Biochemist: The target is a HAD family hydrolase from Cyanophyceae.

Its sequence is: MKINSQTFTDVRLIATDVDGTLTHHHKFTSSLFDALQKLANLRIHVLLVTGRSAGWVSALVNYLPVVGAIAENGGIYLTADGKTEPLVLIPDLTVHRQQLTNIFENLKQQFPNLNPSSDNRFRLTDWTFDLDGLSPQDLQAIAAFCEENGWSFTYSTIQCHIKPIGQDKAGGIIQVLEKHFPELTRSQVVTLGDSPNDESMFNPKFFPRSVGVANVLDYAPQMQYLPTHVMTQPEVEGFYEFVELVVEAI

The starting minibinder is: MKKLSKEEKEALIEQAKIYKKIKDPDKLFSLAKKFEEIGEDKDEAAFSLAYAAYLLFKEQGDKEKAAKAKEFMIFLLLKNGVSPEEIEEFFKE

A model of the two together, with the target as the first chain:
Amino acid sequence: MKINSQTFTDVRLIATDVDGTLTHHHKFTSSLFDALQKLANLRIHVLLVTGRSAGWVSALVNYLPVVGAIAENGGIYLTADGKTEPLVLIPDLTVHRQQLTNIFENLKQQFPNLNPSSDNRFRLTDWTFDLDGLSPQDLQAIAAFCEENGWSFTYSTIQCHIKPIGQDKAGGIIQVLEKHFPELTRSQVVTLGDSPNDESMFNPKFFPRSVGVANVLDYAPQMQYLPTHVMTQPEVEGFYEFVELVVEAI
Amino acid sequence: MKKLSKEEKEALIEQAKIYKKIKDPDKLFSLAKKFEEIGEDKDEAAFSLAYAAYLLFKEQGDKEKAAKAKEFMIFLLLKNGVSPEEIEEFFKE
Repeated sequence: MKINSQTFTDVRLIATDVDGTLTHHHKFTSSLFDALQKLANLRIHVLLVTGRSAGWVSALVNYLPVVGAIAENGGIYLTADGKTEPLVLIPDLTVHRQQLTNIFENLKQQFPNLNPSSDNRFRLTDWTFDLDGLSPQDLQAIAAFCEENGWSFTYSTIQCHIKPIGQDKAGGIIQVLEKHFPELTRSQVVTLGDSPNDESMFNPKFFPRSVGVANVLDYAPQMQYLPTHVMTQPEVEGFYEFVELVVEAI
Repeated sequence: MKKLSKEEKEALIEQAKIYKKIKDPDKLFSLAKKFEEIGEDKDEAAFSLAYAAYLLFKEQGDKEKAAKAKEFMIFLLLKNGVSPEEIEEFFKE
């Protein structure tokens, strides 16, 4: 047991959620850029891990001092130099999009009022549609339908996602680490998040050290795993607090 | 025999106070046991979770569950080479 204030020694890569973790009320602030600069000065890698589309993420990796980003909850890896790599087996994206169209149209036979989300046209690996008007029982039935037809299903507060089996944030991070950072051990990686869609990043079987910003505590009833450490500050101020601890551990 | 530094005690207490905000001592204690089972590198988090559960059980007046949580905390400290004298000092205040 490490009963020591040096909890964040030997951090070499930080895999972090964006919305609700690096933001303050849905905005980037100067605290984020200060924290990222400190990590860059220490040559500590930052990997963004988000449910947002690859197109949205491509802008961030171009401007932020990050090694890359995982988009669509583990579907695609984008490097800082603009290259894309699929994280799930998709031999032909055109065929894949047709398969997603087909499963969505089959689902609409049972749920005729479903509408694709406005961002669905930007998605590569998943299919998004609006959550509005769906009961918890509807969502459970949709999840069962997707599973019976060989697809994974998840949802947020505003939209639903049909995606390949096994596509999640943890799986995405593991693939990127094994292929692009094979010199790093899991003990040199810290995962950060704030909400239930980050829960796979808190699984201690995969990630020895995980961190929640303080707002993660609001979601504790909905999570099977909690982060191994929780910061005192919410959102980006919690991320900044964490970065200060990493700097102090050097 | 290992002694706990002031900084080490304060770090464990600080994390326990944060986890205590969850207000669900049965969940906290269940997670503490899961973390210990996974590996020794999780024992610090296991201890802070168990400590948060212990404090909440005491506030609720659940003497049986508080005693079980305390017993698990002692187990974790002994497992990690903390002396019996230091363990007694930890629980005095």

Structural biologist: Every structure and binding effect we discuss is predicted by computation rather than measured in a laboratory.

Biochemist: What happens on changing lysine 42 to alanine, in the binder's third helix?

Structural biologist: Predicted binding is much weaker. The lysine lies against the target's Pro204 and Pro208, whereas the variant cannot be placed reliably. In this design, the long side chain may help steady the binder on that loop. The starting sequence remains our reference.

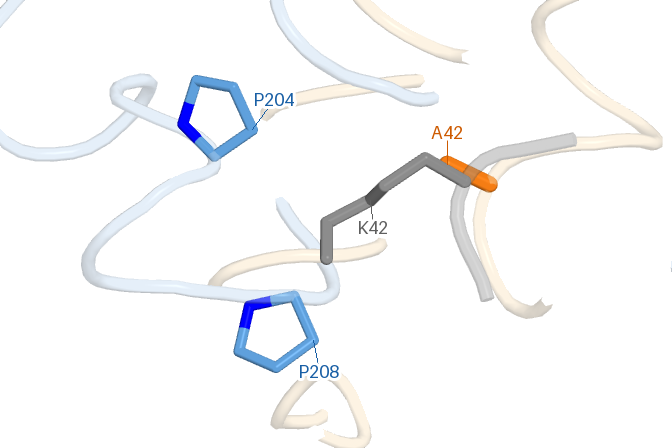
Lysine 42 to alanine, overlaid on the reference pose near target Pro204 and Pro208, with the old side chain gray, the new one orange and target residues blue. The close-ups each come from a single predicted structure, whose polar contacts are dashed; the text follows the consensus of the predictions, so the two can differ.

Biochemist: And asparagine 80 to glutamate, in the fourth helix?

Structural biologist: That is predicted to be harmless, but no gain, so it is not kept. Both residues touch the target's Met1 and hydrogen-bond to its backbone, so the added charge seems to matter little.

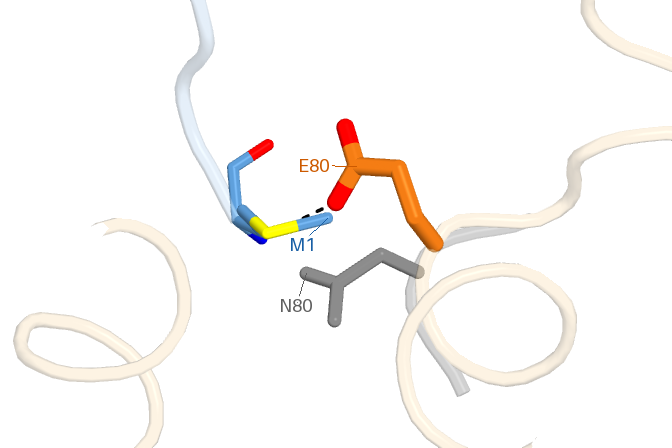
Asparagine 80 to glutamate, beside target Met1.

Biochemist: What about lysine 42 to glutamate?

Structural biologist: It is predicted to impair binding severely. No dependable bound arrangement emerges. A shorter, negatively charged side chain may be a poor substitute against the target's nonpolar proline rings, though that is an inference.

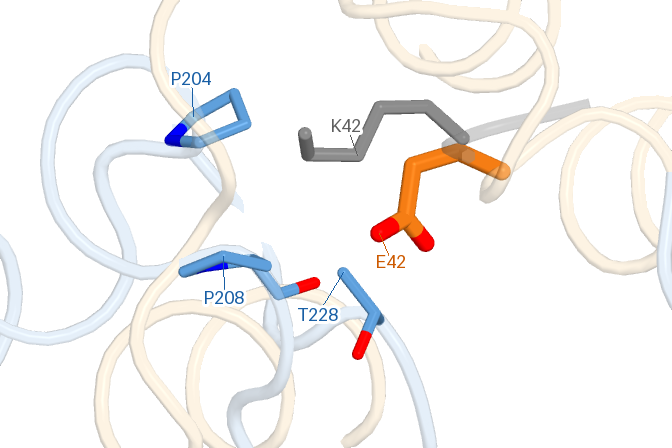
Lysine 42 to glutamate, overlaid on the reference pose near target Pro204, Pro208 and Thr228.

Biochemist: How does valine 82 to leucine, in a binder loop, fare?

Structural biologist: The variant is predicted to bind worse. Valine only grazes the target's Ile3, and with leucine the binder's placement is uncertain. The contacts don't explain the loss.

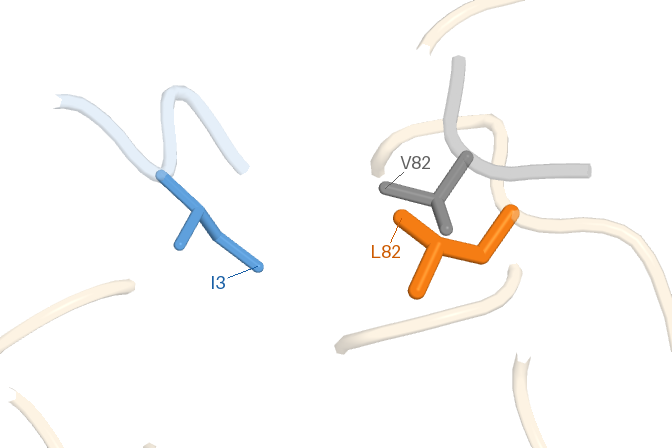
Valine 82 to leucine, near target Ile3.

Biochemist: Suppose we change lysine 27 to tyrosine, in the second helix.

Structural biologist: Predicted binding is weaker. Lysine hydrogen-bonds to the backbone of the target's Ala220 and Met223. Its flexible chain and amino group suit backbone carbonyls, an arrangement a rigid ring probably cannot copy, although the variant's structure is too uncertain to tell.

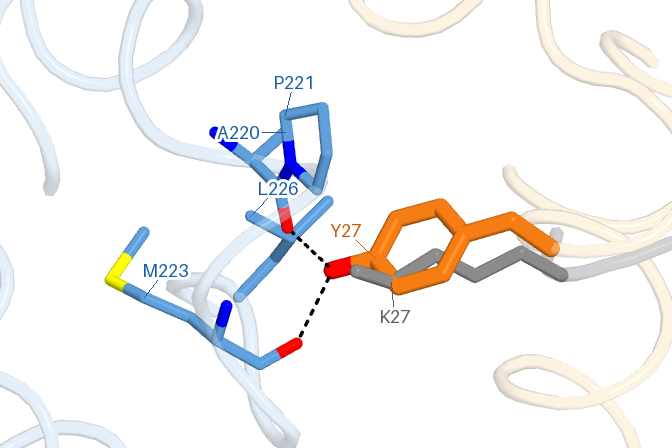
Lysine 27 to tyrosine, with target Ala220, Pro221, Met223 and Leu226.

Biochemist: And isoleucine 18 to tryptophan, in the first helix?

Structural biologist: That is predicted to be very harmful. Isoleucine rests on the target's Val230, a good hydrophobic match. The variant finds no convincing fit, perhaps because the indole ring needs more room than the site offers.

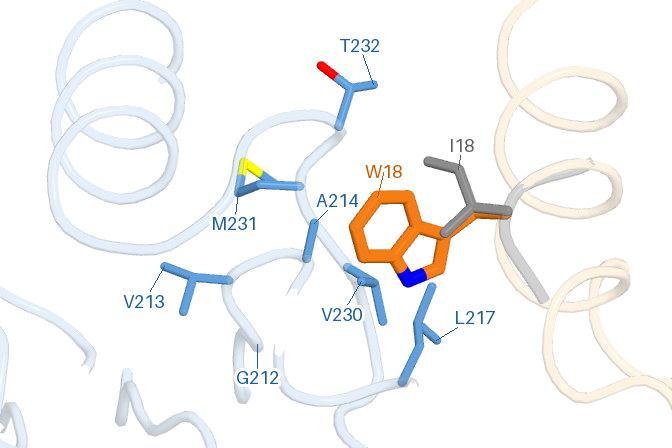
Isoleucine 18 to tryptophan, overlaid on the reference pose near target residues including Leu217, Val230 and Thr232.

Biochemist: What does phenylalanine 35 to tyrosine do in the second helix?

Structural biologist: Predicted binding is much stronger. Phenylalanine contacts the target's Pro204 and Thr228. Tyrosine keeps the Pro204 contact, gives up Thr228 and hydrogen-bonds to the backbone of target Leu226. The likely advantage is a hydroxyl that satisfies a backbone group while the ring still covers the proline.

Elsewhere, binder Tyr19 meets target Leu226, binder Glu44 meets target Ile3, and binder Lys2 hydrogen-bonds to the backbone of target Met1. This variant becomes the reference.

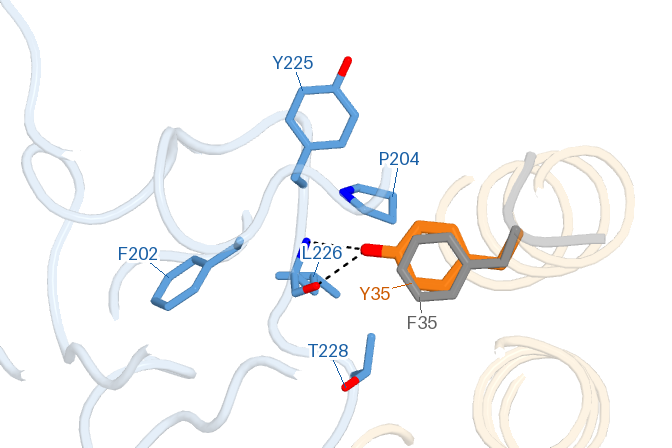
Phenylalanine 35 to tyrosine, among target Phe202, Pro204, Tyr225, Leu226 and Thr228.

Biochemist: What about alanine 45 to valine, in the third helix?

Structural biologist: This variant is predicted to bind far worse. Either residue touches the target's Thr228, but other contacts rearrange. The binder's Lys2, Glu8 and Lys42 lose their links to target Met1, Ile3 and Pro208, respectively, while binder Lys34 picks up target Gln224 and Tyr225. I suspect the extra bulk shifts how the binder sits.

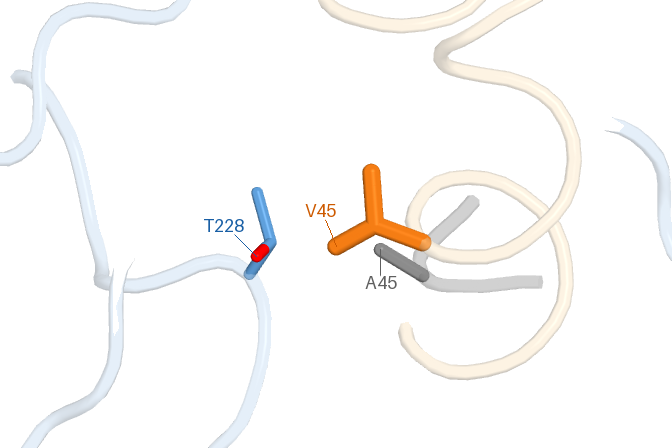
Alanine 45 to valine, beside target Thr228.

Biochemist: And aspartate 41 to tyrosine, in the same helix?

Structural biologist: Predicted binding is essentially unchanged. Aspartate hardly reaches the target's Pro208, whereas tyrosine spreads over target Lys2, Ser187, Pro208 and Arg209. The binder's own Lys2 loses its hydrogen bond to target Met1. More contact is not automatically an advantage, and the reference stands.

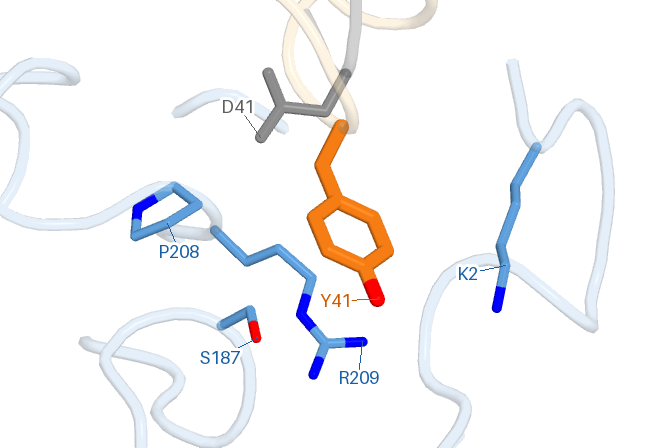
Aspartate 41 to tyrosine, with target Lys2, Ser187, Pro208 and Arg209.

Biochemist: How about lysine 27 to glutamate?

Structural biologist: The change is predicted to impair binding greatly. It leaves no trustworthy picture of the complex. A carboxylate cannot donate hydrogen bonds to the carbonyls of target Ala220 and Met223 and may repel them. Together with the tyrosine result, this suggests the site prefers a flexible, positive donor.

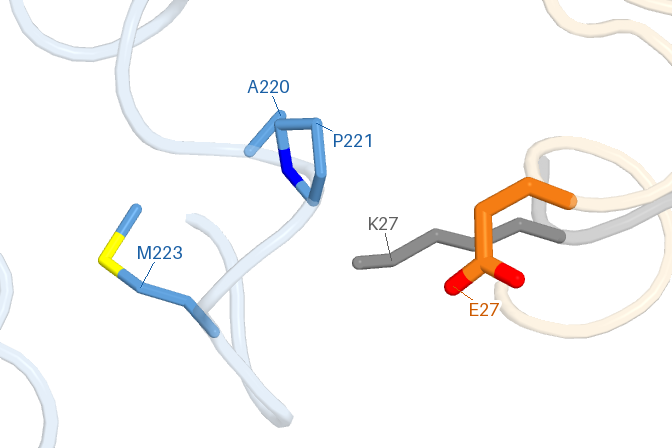
Lysine 27 to glutamate, near target Ala220, Pro221 and Met223.

Biochemist: What follows from glutamine 15 to phenylalanine, in the first helix?

Structural biologist: Predicted binding is far weaker. Glutamine leans on the target's His229 and hydrogen-bonds to the backbone of its Val230. Phenylalanine is bulkier and its side chain cannot make that bond, which may be why the variant has no well-defined position on the target.

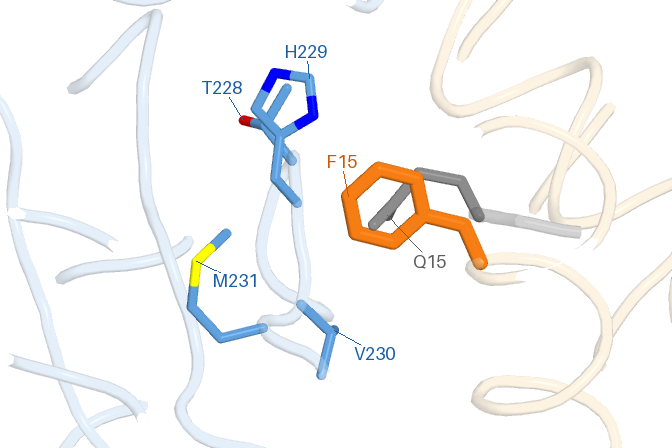
Glutamine 15 to phenylalanine, with target Thr228, His229, Val230 and Met231.

Biochemist: And isoleucine 22 to valine, further along that helix?

Structural biologist: That is predicted to improve binding. Isoleucine touches Leu217 and Ala220 on a target helix. Valine keeps only Ala220, and binder Lys21 also lets go of target Leu217. Lost contacts don't explain a gain, though a smaller side chain might let the helices settle together more comfortably. Val22 joins Tyr35 in the reference.

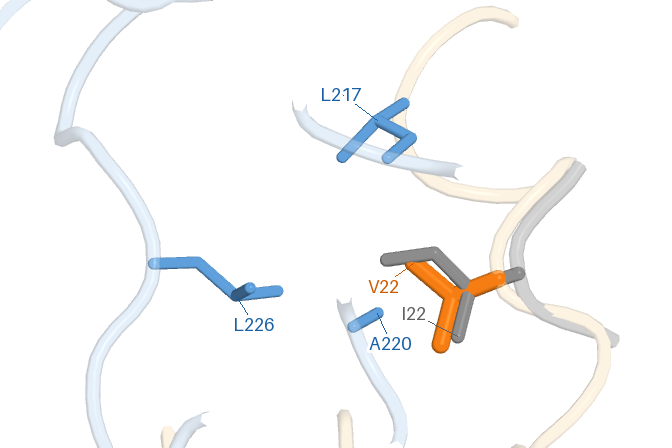
Isoleucine 22 to valine, near target Leu217, Ala220 and Leu226.

Biochemist: What about isoleucine 38 to arginine, in the second helix?

Structural biologist: It is predicted to be harmful. Both side chains contact the target's Pro204 and Lys205, and binder Lys21 regains target Leu217. The cost plausibly comes from replacing a compact hydrophobic group with a positive charge beside a target lysine.

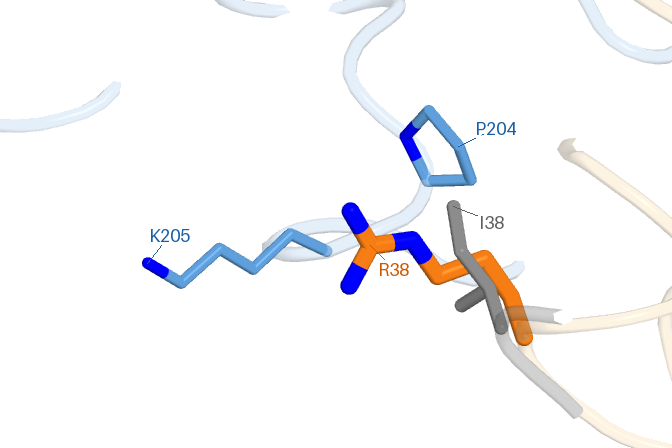
Isoleucine 38 to arginine, beside target Pro204 and Lys205.

Biochemist: How does lysine 42 to alanine fare in the present reference?

Structural biologist: Here the variant is predicted to bind better. Lysine touches the target's Pro204 and Pro208 and hydrogen-bonds to the Pro204 backbone. Alanine retains just a nonpolar contact with Pro204, so the contacts offer no clear reason for the gain.

The same change is predicted to be very harmful in the starting design. Perhaps the binder's Tyr35 and Val22 make the lysine dispensable, but their roles in that cannot be separated. Ala42 is carried forward.

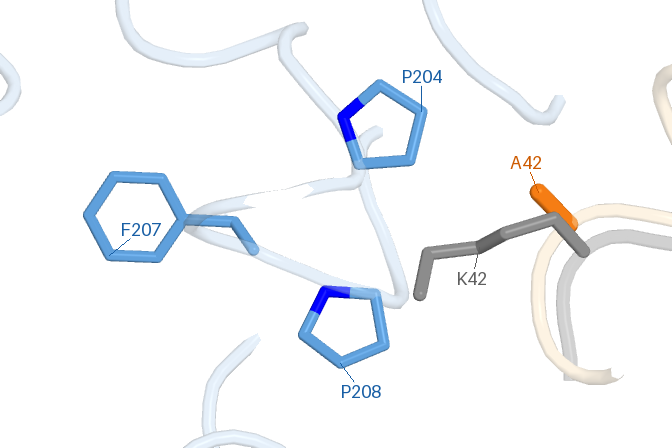
Lysine 42 to alanine, with target Pro204, Phe207 and Pro208.

Biochemist: And alanine 45 to glutamine?

Structural biologist: Predicted binding becomes much weaker. Glutamine still touches target Thr228, but the binder's Gln15 and Lys27 lose their hydrogen bonds to the target backbone at Val230 and Ala220, and binder Ile18 leaves target Thr232. New contacts from binder Lys21 and Leu31 to target Leu217 and Gln224 apparently don't compensate. As with valine here, a larger side chain seems to displace the binder.

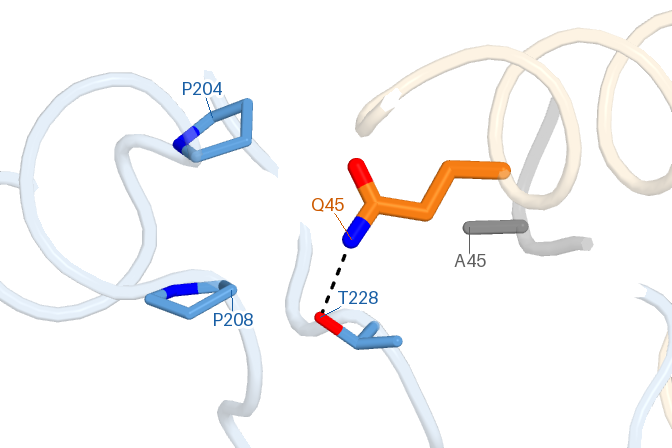
Alanine 45 to glutamine, near target Pro204, Pro208 and Thr228.

Biochemist: What does valine 22 to leucine do?

Structural biologist: It is predicted to impair binding sharply. Leucine keeps target Ala220 and adds Pro221. Binder Lys27 gains a hydrogen bond to that proline's backbone, and binder Lys21 and Asp41 reach target Leu217 and Pro208, while binder Ile18 loses target Thr232. Since valine outperforms both leucine and isoleucine, a compact shape probably matters more here than reach.

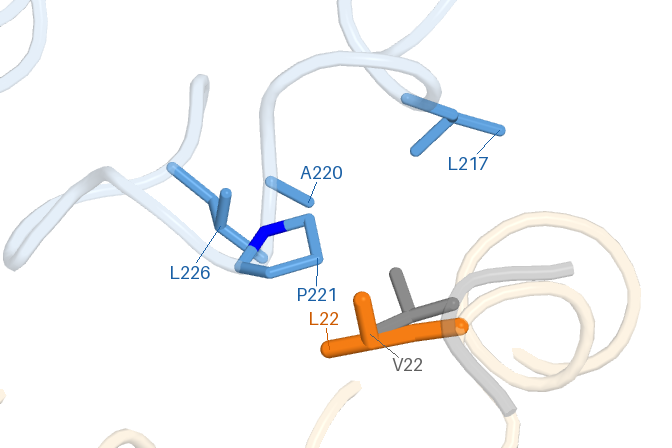
Valine 22 to leucine, among target Leu217, Ala220, Pro221 and Leu226.

Biochemist: Which design comes out best overall?

Structural biologist: The one combining phenylalanine 35 to tyrosine, isoleucine 22 to valine and lysine 42 to alanine. It is predicted to bind far better than the start, and its interface is modelled with confidence.

Its sequence is: MKKLSKEEKEALIEQAKIYKKVKDPDKLFSLAKKYEEIGEDADEAAFSLAYAAYLLFKEQGDKEKAAKAKEFMIFLLLKNGVSPEEIEEFFKE

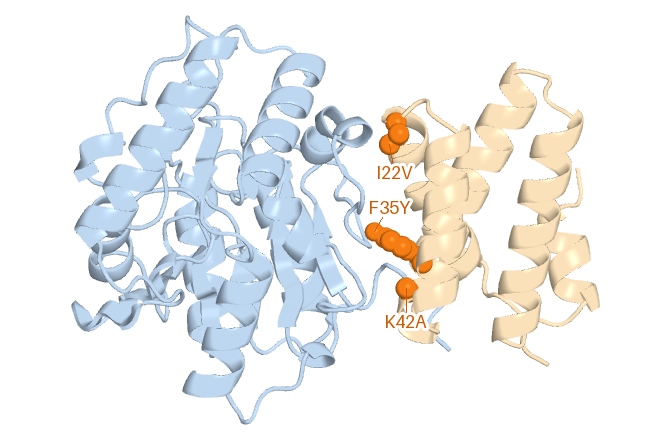
The whole final complex, with the target pale blue, the binder pale orange and the changed side chains Val22, Tyr35 and Ala42 as orange spheres.

Biochemist: So what does this target want from a binder?

Structural biologist: The predictions favor hydrogen bonds to the backbone of a site made mostly of loops, supported by well-fitted nonpolar contacts. The binder's Tyr35 offers a hydroxyl to target Leu226 and a ring to Pro204. Binder Gln15 supplies an amide for target Val230, and binder Lys27 a positive donor for target Ala220 and Met223. The binder's Tyr19 also bonds to target Pro227 and Thr228, and its Glu44 to target Asn4 and Ser5, though no variant tests those positions.

Around these, the predictions favor modest hydrophobic side chains on the binder: isoleucine at 18 and 38, valine at 22 and alanine at 45. Alanine at 42 is favored only in the design already carrying Tyr35 and Val22. They disfavor extra bulk at 18, 22, 45 and 82, aromatic replacements at 15 and 27, glutamate at 27 or 42, and arginine at 38.